# Designing an antibody Fv against dynein light chain roadblock-type 2

The target is this protein from Oreochromis niloticus, or possibly one domain of it: MFLVEQGEEVEAQMKRIEATKGVIGTLVVDPDGVPIRSTLDQSMTLQYAGQLRQLVILARSAVRDIDPQNDLSALRVRSKSNEIIVVTENNYLVIGIQKLPEPDISMSREVGVLAVLQHPFLSA

The starting Fv is: VH: QVQLQQSGADLVRPGASVKLSCTASGFKILFNVIHWVKQRPEQGLEWIGRIEPGDGLTKYAPKFQDKATLTADTSSNTAYLQLSSLTSEDTAVYYCGRGSVDDSWGQGTTLTVSS VL: DIVMTQSQKLMSTSVGDRVSITCKASQIISNLLAWYQQKPGQSPKPLIYLASIRYTGVPDRFTGSGSGTDFTLTINNVQSDDLADYFCLQRYQLPYTFGAGTKLELK

Folding the sequences together gives this model.
């Protein structure tokens, strides 16, 4: 079932995010800022949707000010406990919340430095 | 307290233009979408359009494409609806609203277009 | 444009009753439907979004249901303060469109 008129691409982004290892939550926010789909409870849904929409508005402005021929396509926000990915699709926000992997305790002493070096943000 | 305060009632002549205002308090229009709605007893509620002040992006219902112009001034936290080439069909109550899960409507502005 | 039909223009009820107000979309709109309440001389007040989620501060005797094309606003234990016009709104596709409304009055 498509969420909106241009929902095929939004649905595809949702499926990619939901399939990602460690994802503990997903949201879709429409162009009006209404969270139209969420795996979170209502309180957290409203808080994530509102806060992330504000960040996206500012990030898009920065990207366009740097290069007016460009536009924001994704935003990643890493905190101590999780990483939030926001993908913009036809003015929709497709949001995934990924719990950061905990190191394997039996291997962490030997592989800890390598795990940091292999972190997707730092290794790219 | 979230509130949308609209400009007062207006009486205008056919052919003129008018600019209605909608000032927000308790939130910043920069981060919100502001909608405009027309209400007449016989025609009910009609969505005019919306403005996203952060981007300046506007969308209009086709019926209002050549009638209405939506603008916003983020420094005064005020959205505007300009109506042009007024006719008696433009006599209505006009509402502004924040289009979110914290939906809020202004009190409405009565516009009378009298020959 | 998507046409929203509220076939019941006027409904009579009594305090304490259960009332169901219907709204039908001319095409599938998923659950992207909202309900508003309007009393004479007042602006519309939001009740329900996404067909079934109450806005903050809306009493739980208001419930919304349905998806696709057929939607219902149910008011349990009707109070005198609930006597108003009720409108549905689809947010699936531009232009957003309202139903013509259902007036709820006392018998």
């Amino acid at each position: 079932m498509f969420l909106v008129e241009q929902g095929e691409e939004v649905e595809a982004q949702m499926k990619r995010i939901e399939a990602t290892k460690g994802v503990i939550g997903t949201l879709v926010v429409d162009p009006d800022g209404v969270p139209i789909r969420s795996t979170l409870d209502q309180s957290m849904t409203l808080q994530y949707a509102g806060q992330l929409r504000q960040l996206v508005i500012l990030a898009r402005s920065a990207v366009r000010d740097i290069d007016p021929q460009n536009d924001l396509s994704a935003l990643r926000v890493r905190s101590k406990s999780n990483e939030i990915i926001v993908v913009t699709e036809n003015n929709y926000l497709v949001i995934g919340i990924q719990k950061l992997p905990e190191p394997d305790i039996s291997m962490s002493r030997e592989v800890g430095v390598l795990a940091v070096l292999q972190h997707p943000f730092l290794s790219a | 307290q979230v509130q949308l305060q609209q400009s007062g009632a207006d009486l205008v002549r056919p052919g003129a233009s008018v600019k209605l205002s909608c000032t927000a308090s308790g939130f910043k229009i920069l981060f919100n979408v502001i909608h405009w709605v027309k209400q007449r007893p016989e025609q009910g509620l009609e969505w005019i359009g919306r403005i996203e002040p952060g981007d300046g992006l506007t969308k209009y219902a086709p019926k209002f494409q050549d009638k209405a112009t939506l603008t916003a001034d983020t420094s005064s936290n005020t959205a505007y609806l300009q109506l042009s080439s007024l006719t008696s069909e433009d006599t209505a109550v006009y509402y502004c609203g924040r289009g979110s899960v914290d939906d809020s409507w202004g009190q409405g502005t009565t516009l009378t277009v009298s020959s | 444009d998507i046409v929203m039909t509220q076939s019941q223009k006027l409904m009579s009820t009594s305090v304490g009753d259960r009332v169901s107000i219907t709204c039908k979309a001319s095409q599938i709109i998923s659950n992207l439907l909202a309900w508003y309440q309007q009393k004479p001389g007042q602006s519309p007040k939001p009740l329900i979004y996404l067909a079934s989620i109450r806005y903050t501060g809306v009493p739980d005797r208001f419930t919304g249901s349905g998806s696709g094309t057929d939607f219902t606003l149910t008011i349990n234990n009707v109070q005198s303060d609930d006597l108003a016009d009720y409108f549905c709104l689809q947010r699936y596709q531009l232009p957003y469109t309202f139903g013509a409304g259902t007036k709820l009055e006392l018998k």

The site centers on the target's D30 to P35 loop and the adjoining strand residue I36. Around them lie the N-terminal M1 to E5, loop residue N91, and helical residues Q42, L46, R53, Q54, I57, L58 and R64.

HC and LC mark the binder's heavy and light chains, each numbered sequentially rather than by an antibody scheme. All structures and outcomes here are a model's predictions, plausible but not confirmed by measurement. Each variant is compared with the working design, the best so far, which is initially the starting Fv.

## Variant 1

Problem: What follows from HC R50->L + LC L50->M, in CDR-H2 and CDR-L2?

Solution: This variant is expected to be a much weaker binder, and its placement on the target is uncertain. HC R50 packs against target P31 and forms a salt bridge with D32, while LC L50 rests on target I36. Leucine cannot pair with a carboxylate, a plausible cause, though methionine may contribute.

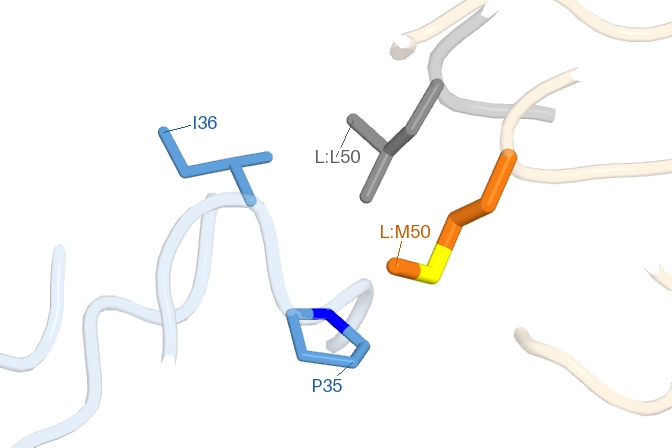
LC L50->M beside target P35 and I36, with the old side chain gray, the new one orange and target residues blue. Only one of the repeated predictions is pictured each time, with dashes for its possible hydrogen bonds; some don't hold up in repeat predictions, and the text doesn't count them.

## Variant 2

Problem: How does HC F31->H + HC V33->N, both in CDR-H1, fare?

Solution: A weaker binder is expected. Histidine keeps the backbone hydrogen bond to target R53 and the packing on I57, but loses phenylalanine's contacts with Q54 and L58. Asparagine trades valine's packing on target D32 for hydrogen bonds to D32 and the P31 backbone. Meanwhile, the HC R50 salt bridge and LC Y96 hydrogen bond to D32 disappear, so the new bonds seem poor compensation.

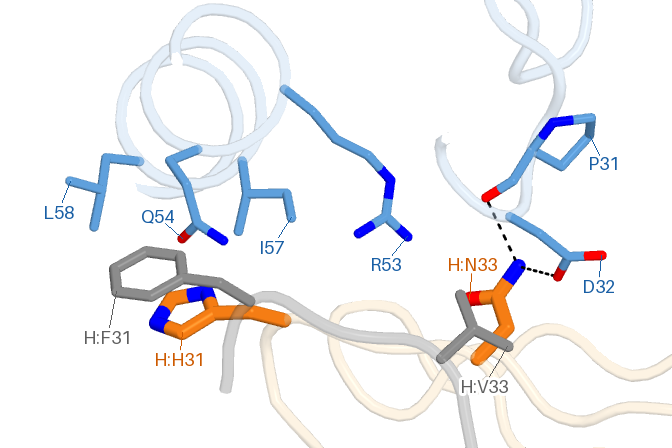
HC F31->H + HC V33->N with target P31, D32, R53, Q54, I57 and L58.

## Variant 3

Problem: What comes of HC L30->M + HC V101->L + LC L50->A?

Solution: Expect a far weaker binder, with no reliable pose. In the working design, HC L30 grazes target I57, HC V101 in CDR-H3 packs against V34, P35 and L46, and LC L50 covers I36. Leucine may crowd the first of those packed spots, or alanine may leave I36 bare.

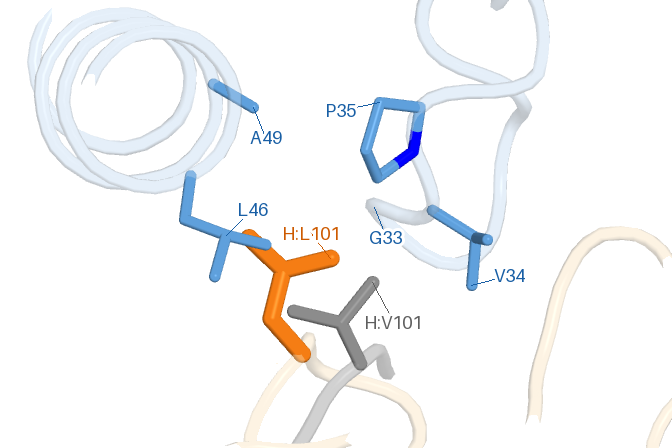
HC V101->L with target G33, V34, P35, L46 and A49.

## Variant 4

Problem: What is the effect of HC E52->Y + LC Y92->D, in CDR-H2 and CDR-L3?

Solution: The model expects a much weaker binder and cannot place it confidently. HC E52 lies at the edge of target R53, and tyrosine removes a complementary charge there. LC Y92 packs on target V4, a hydrophobic surface that aspartate probably suits poorly.

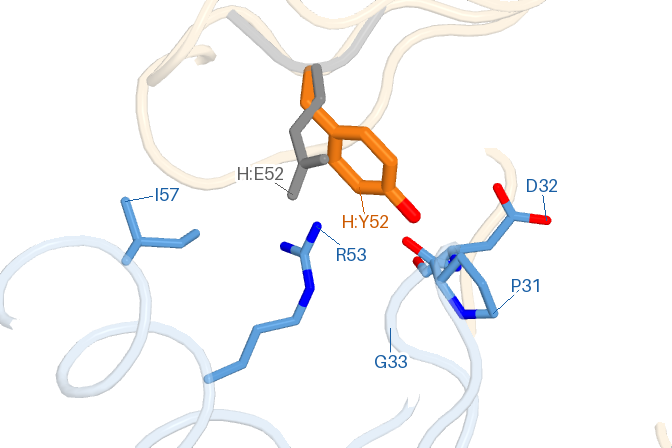
HC E52->Y, overlaid on the earlier design's pose, with target P31, D32, G33, R53 and I57.

## Variant 5

Problem: Where does HC F31->W + LC R91->Q + LC Y92->F lead?

Solution: It leads to what is expected to be a far weaker binder, of uncertain orientation. Tryptophan may be too bulky for HC F31's place against target Q54, I57 and L58. LC R91, which only brushes target V34, loses its charge, and LC Y92, on target V4, loses its hydroxyl. Their effects cannot be separated.

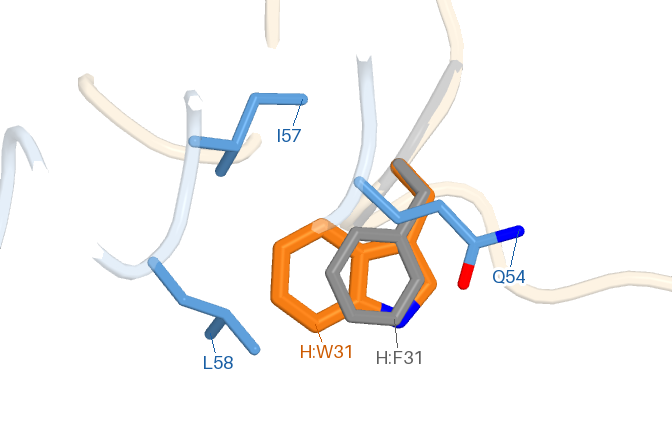
HC F31->W, superposed on the earlier design's pose, with target Q54, I57 and L58.

## Variant 6

Problem: How does HC G99->N + HC V101->T + LC S30->D compare?

Solution: The variant is expected to be a weaker binder. In CDR-H3, asparagine only skims target D32 and V34, while threonine keeps valine's packing on P35 and L46 but not V34. In CDR-L1, aspartate gives up serine's light touch on target M1, F2 and L3. The replacements appear to add polarity without finding partners for it.

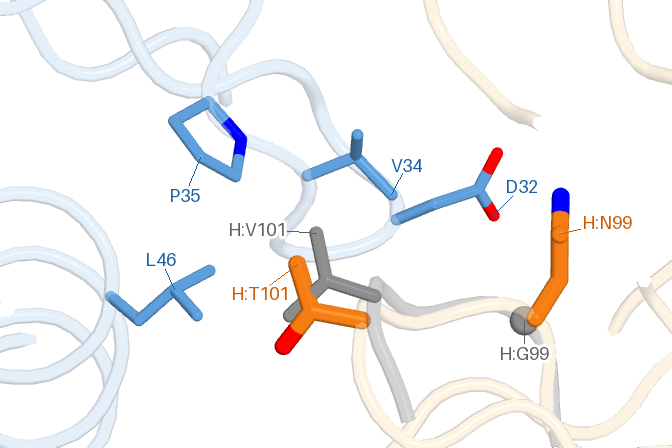
HC V101->T + HC G99->N with target D32, V34, P35 and L46.

## Variant 7

Problem: What does LC R91->G + LC Y96->R do in CDR-L3?

Solution: A much weaker binder is expected. Glycine loses arginine's slight contact with target V34, while the new LC R96 turns tyrosine's hydrogen bond to target D32 into a salt bridge. That bridge does not rescue the variant, perhaps because the acidic loop is better served by arginine at LC 91.

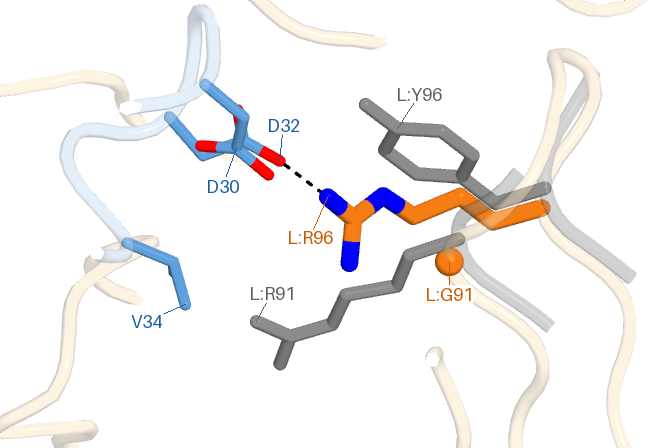
LC Y96->R + LC R91->G with target D30, D32 and V34.

## Variant 8

Problem: What follows from HC G99->S + LC S30->T?

Solution: This pair is expected to make a stronger binder, and it becomes the working design. Where glycine hardly reaches target D32, serine packs against it and hydrogen-bonds to its backbone. Threonine likewise packs on target L3 and bonds to its backbone. LC Q93 gains a hydrogen bond to target E5, while HC V101 loses its packing on V34. Both modest enlargements seem to close small gaps.

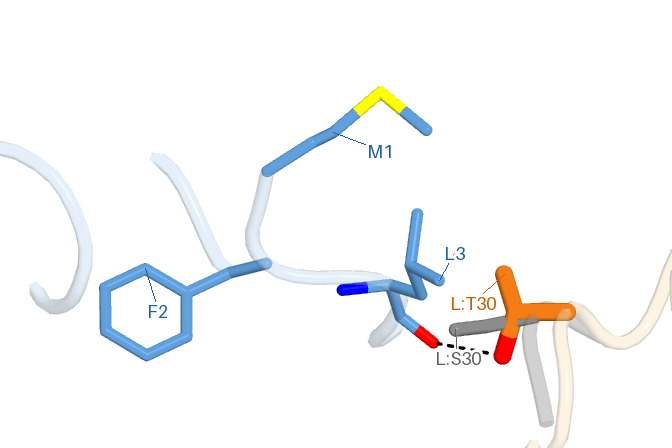
LC S30->T with target M1, F2 and L3.

## Variant 9

Problem: How does HC L57->E + HC S100->A, in CDR-H2 and CDR-H3, fare?

Solution: The model expects a stronger binder, so both replacements carry forward. Alanine lightly touches target D32, G33 and V34, where serine has no lasting contact. Glutamate loses leucine's faint contact with target N91, and LC T30 loses its hydrogen bond to target L3. These contacts do not clearly explain the gain.

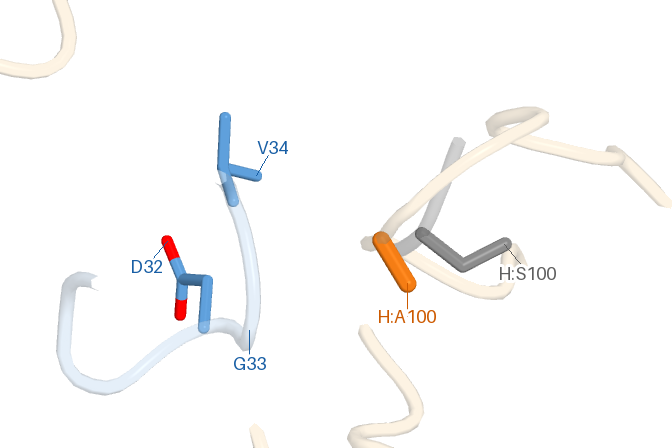
HC S100->A with target D32, G33 and V34.

## Variant 10

Problem: What comes of HC H35->K + HC S99->P + LC R54->K?

Solution: The result is expected to be a stronger binder and becomes the working design. HC K35 gives up histidine's hydrogen bond to target D32, and proline packs on D32 in place of serine's bond. LC K54 preserves a backbone hydrogen bond to target Q42. HC A100 now packs on target G33, while HC V101 loosens from L46. Proline may stiffen CDR-H3 in a useful shape, but its share is not isolated.

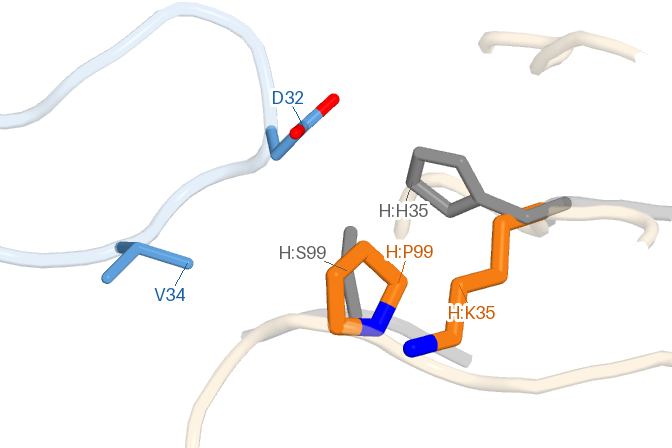
HC S99->P + HC H35->K with target D32 and V34.

## Variant 11

Problem: What is the effect of HC L30->F + LC R91->V?

Solution: Expect a far weaker binder, without a dependable pose. In the current working design, LC R91 forms salt bridges with target D30 and D32 and packs on V34. Valine has neither the charge nor the reach, a likely cause. Phenylalanine also adds bulk where HC L30 just meets target I57.

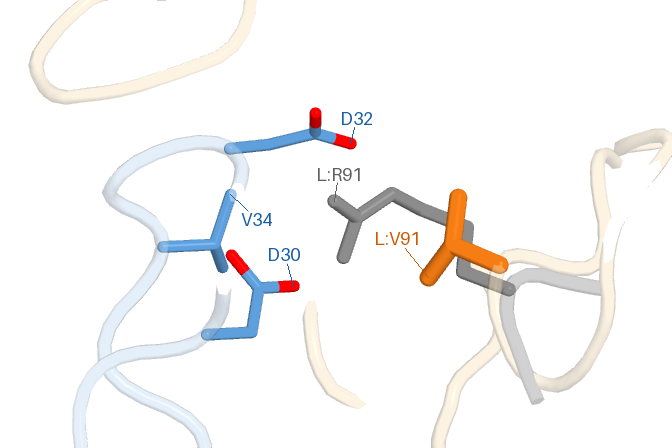
LC R91->V with target D30, D32 and V34.

## Variant 12

Problem: Where does HC P99->V + LC Y96->F lead?

Solution: This variant is expected to be a much weaker binder. Both new residues pack on target D32, but phenylalanine cannot make tyrosine's hydrogen bond. LC I53 gains packing on target Q42, yet HC F31 loses its bond to R53, LC I28 its packing on M1, and LC R91 its salt bridge to D30. Losing the hydroxyl or proline's rigidity may shift the whole interface.

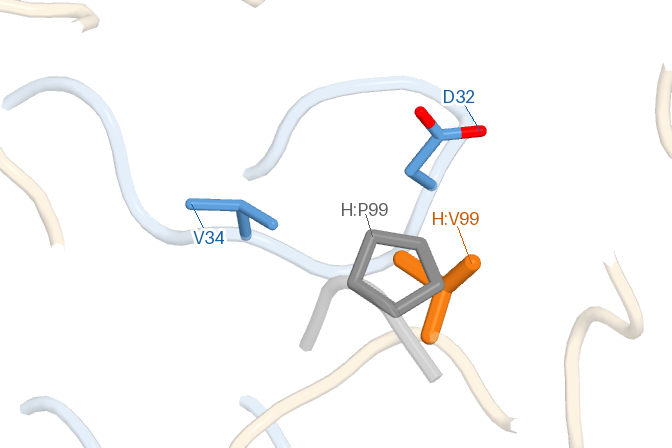
HC P99->V with target D32 and V34.

## Variant 13

Problem: How does HC L30->Y + HC V33->L + LC Y49->F compare?

Solution: A far weaker binder is expected, and its pose is unresolved. The HC replacements enlarge side chains beside target I57 and D32, respectively, and may crowd them. Framework residue LC Y49, which skims target V34, P35, Q42 and L46, also loses its hydroxyl.

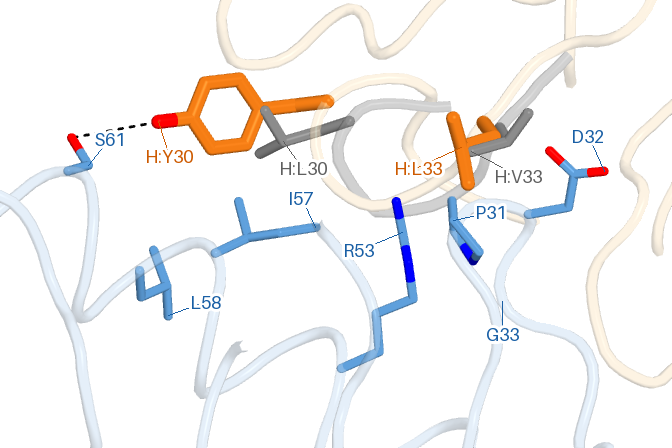
HC V33->L + HC L30->Y with target P31, D32, G33, R53, I57, L58 and S61.

## Variant 14

Problem: What follows from HC P99->K + LC L50->F + LC Q93->R?

Solution: The model expects a much weaker binder and finds no convincing placement. The original residues pack on target D32, I36 and E5, respectively, with LC Q93 also hydrogen-bonding to E5. Lysine and arginine complement the acids in charge, but all the new side chains are larger and may not fit.

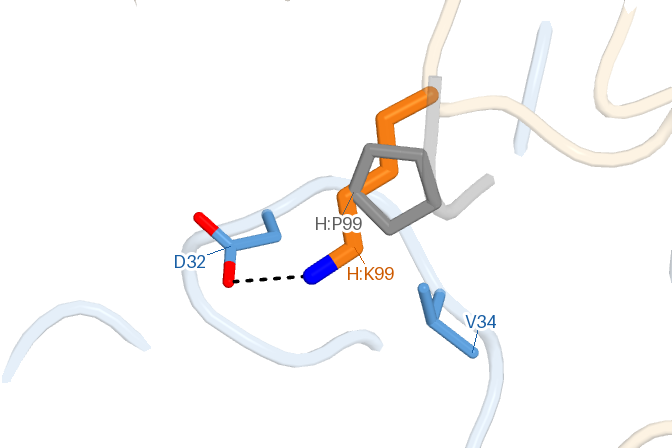
HC P99->K with target D32 and V34.

## Variant 15

Problem: What does LC L32->V + LC Y92->R + LC L94->T do?

Solution: It gives what is expected to be a far weaker binder. Leucine's packing on target V4 and I36 shrinks to valine's slight touch on I36. Arginine only brushes target L3 and V4, whereas tyrosine packs on V4 and E5. Threonine loses a marginal E5 contact. LC I28 and LC Q93 also release target M1 and E5. Although LC I53 gains packing on target Q42, the grip on the N-terminus appears to unravel.

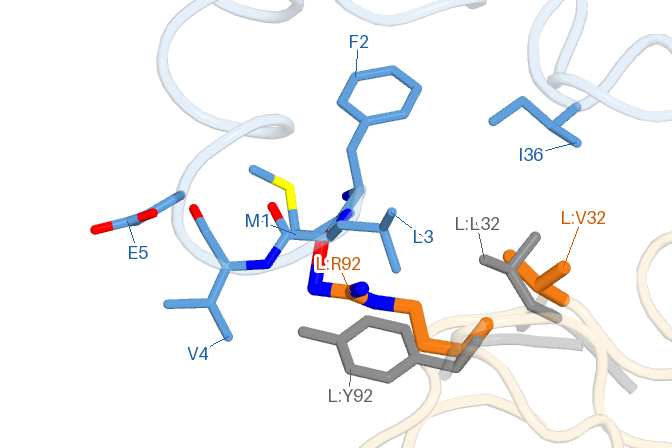
LC Y92->R + LC L32->V with target M1 to E5 and I36.

## Variant 16

Problem: How does HC V101->A + LC I53->V fare?

Solution: The variant is expected to be a comparable binder, and the working design stays. Alanine drops valine's remaining faint contact with target L46, while LC V53 grazes target Q42 just as isoleucine does. Both positions appear peripheral in this design.

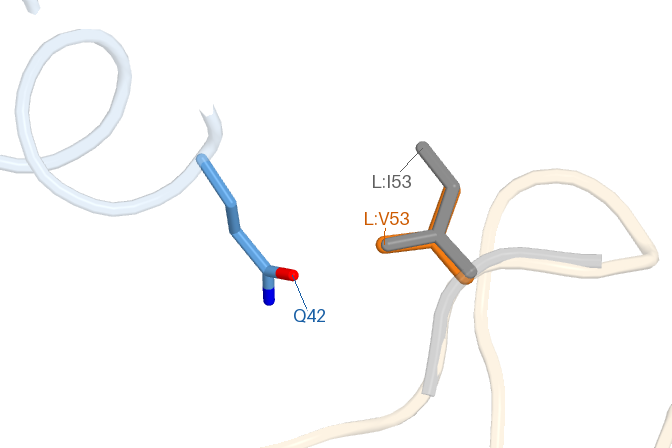
LC I53->V with target Q42.

## What this target wants from a binder

The best design is variant 10: VH: QVQLQQSGADLVRPGASVKLSCTASGFKILFNVIKWVKQRPEQGLEWIGRIEPGDGETKYAPKFQDKATLTADTSSNTAYLQLSSLTSEDTAVYYCGRPAVDDSWGQGTTLTVSS VL: DIVMTQSQKLMSTSVGDRVSITCKASQIITNLLAWYQQKPGQSPKPLIYLASIKYTGVPDRFTGSGSGTDFTLTINNVQSDDLADYFCLQRYQLPYTFGAGTKLELK

It carries HC H35->K + HC L57->E + HC G99->P + HC S100->A + LC S30->T + LC R54->K. It is expected to be a much stronger binder than the start, and its interface is predicted with confidence.

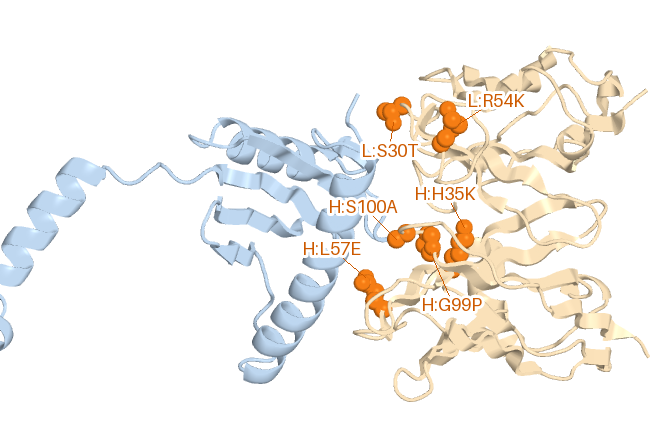
The final complex, with the target pale blue, the binder pale orange and side chains that differ from the start as orange spheres.

At the target's acidic loop, the predictions favor arginines at HC 50 and LC 91 and a tyrosine hydroxyl at LC 96, all converging on D32, with LC R91 also reaching D30. Compact residues fit alongside: HC V33, HC P99 and HC A100.

On the helical side, they favor HC F31 against target Q54, I57 and L58. The final model also pairs HC E52 with target R53 and HC D55 with R64 through salt bridges, and shows HC E57 hydrogen-bonding to N91.

Along the target's N-terminus and I36, they favor close packing from LC I28, T30, L32, L50 and Y92, with LC Q93 hydrogen-bonding to target E5.

The predictions disfavor removing the central arginines, adding bulk at HC 30, 31, 33 or 99, and putting charge at LC 92. Opposite charge alone does not make a replacement suitable. Because every variant combines replacements, these preferences remain inferences.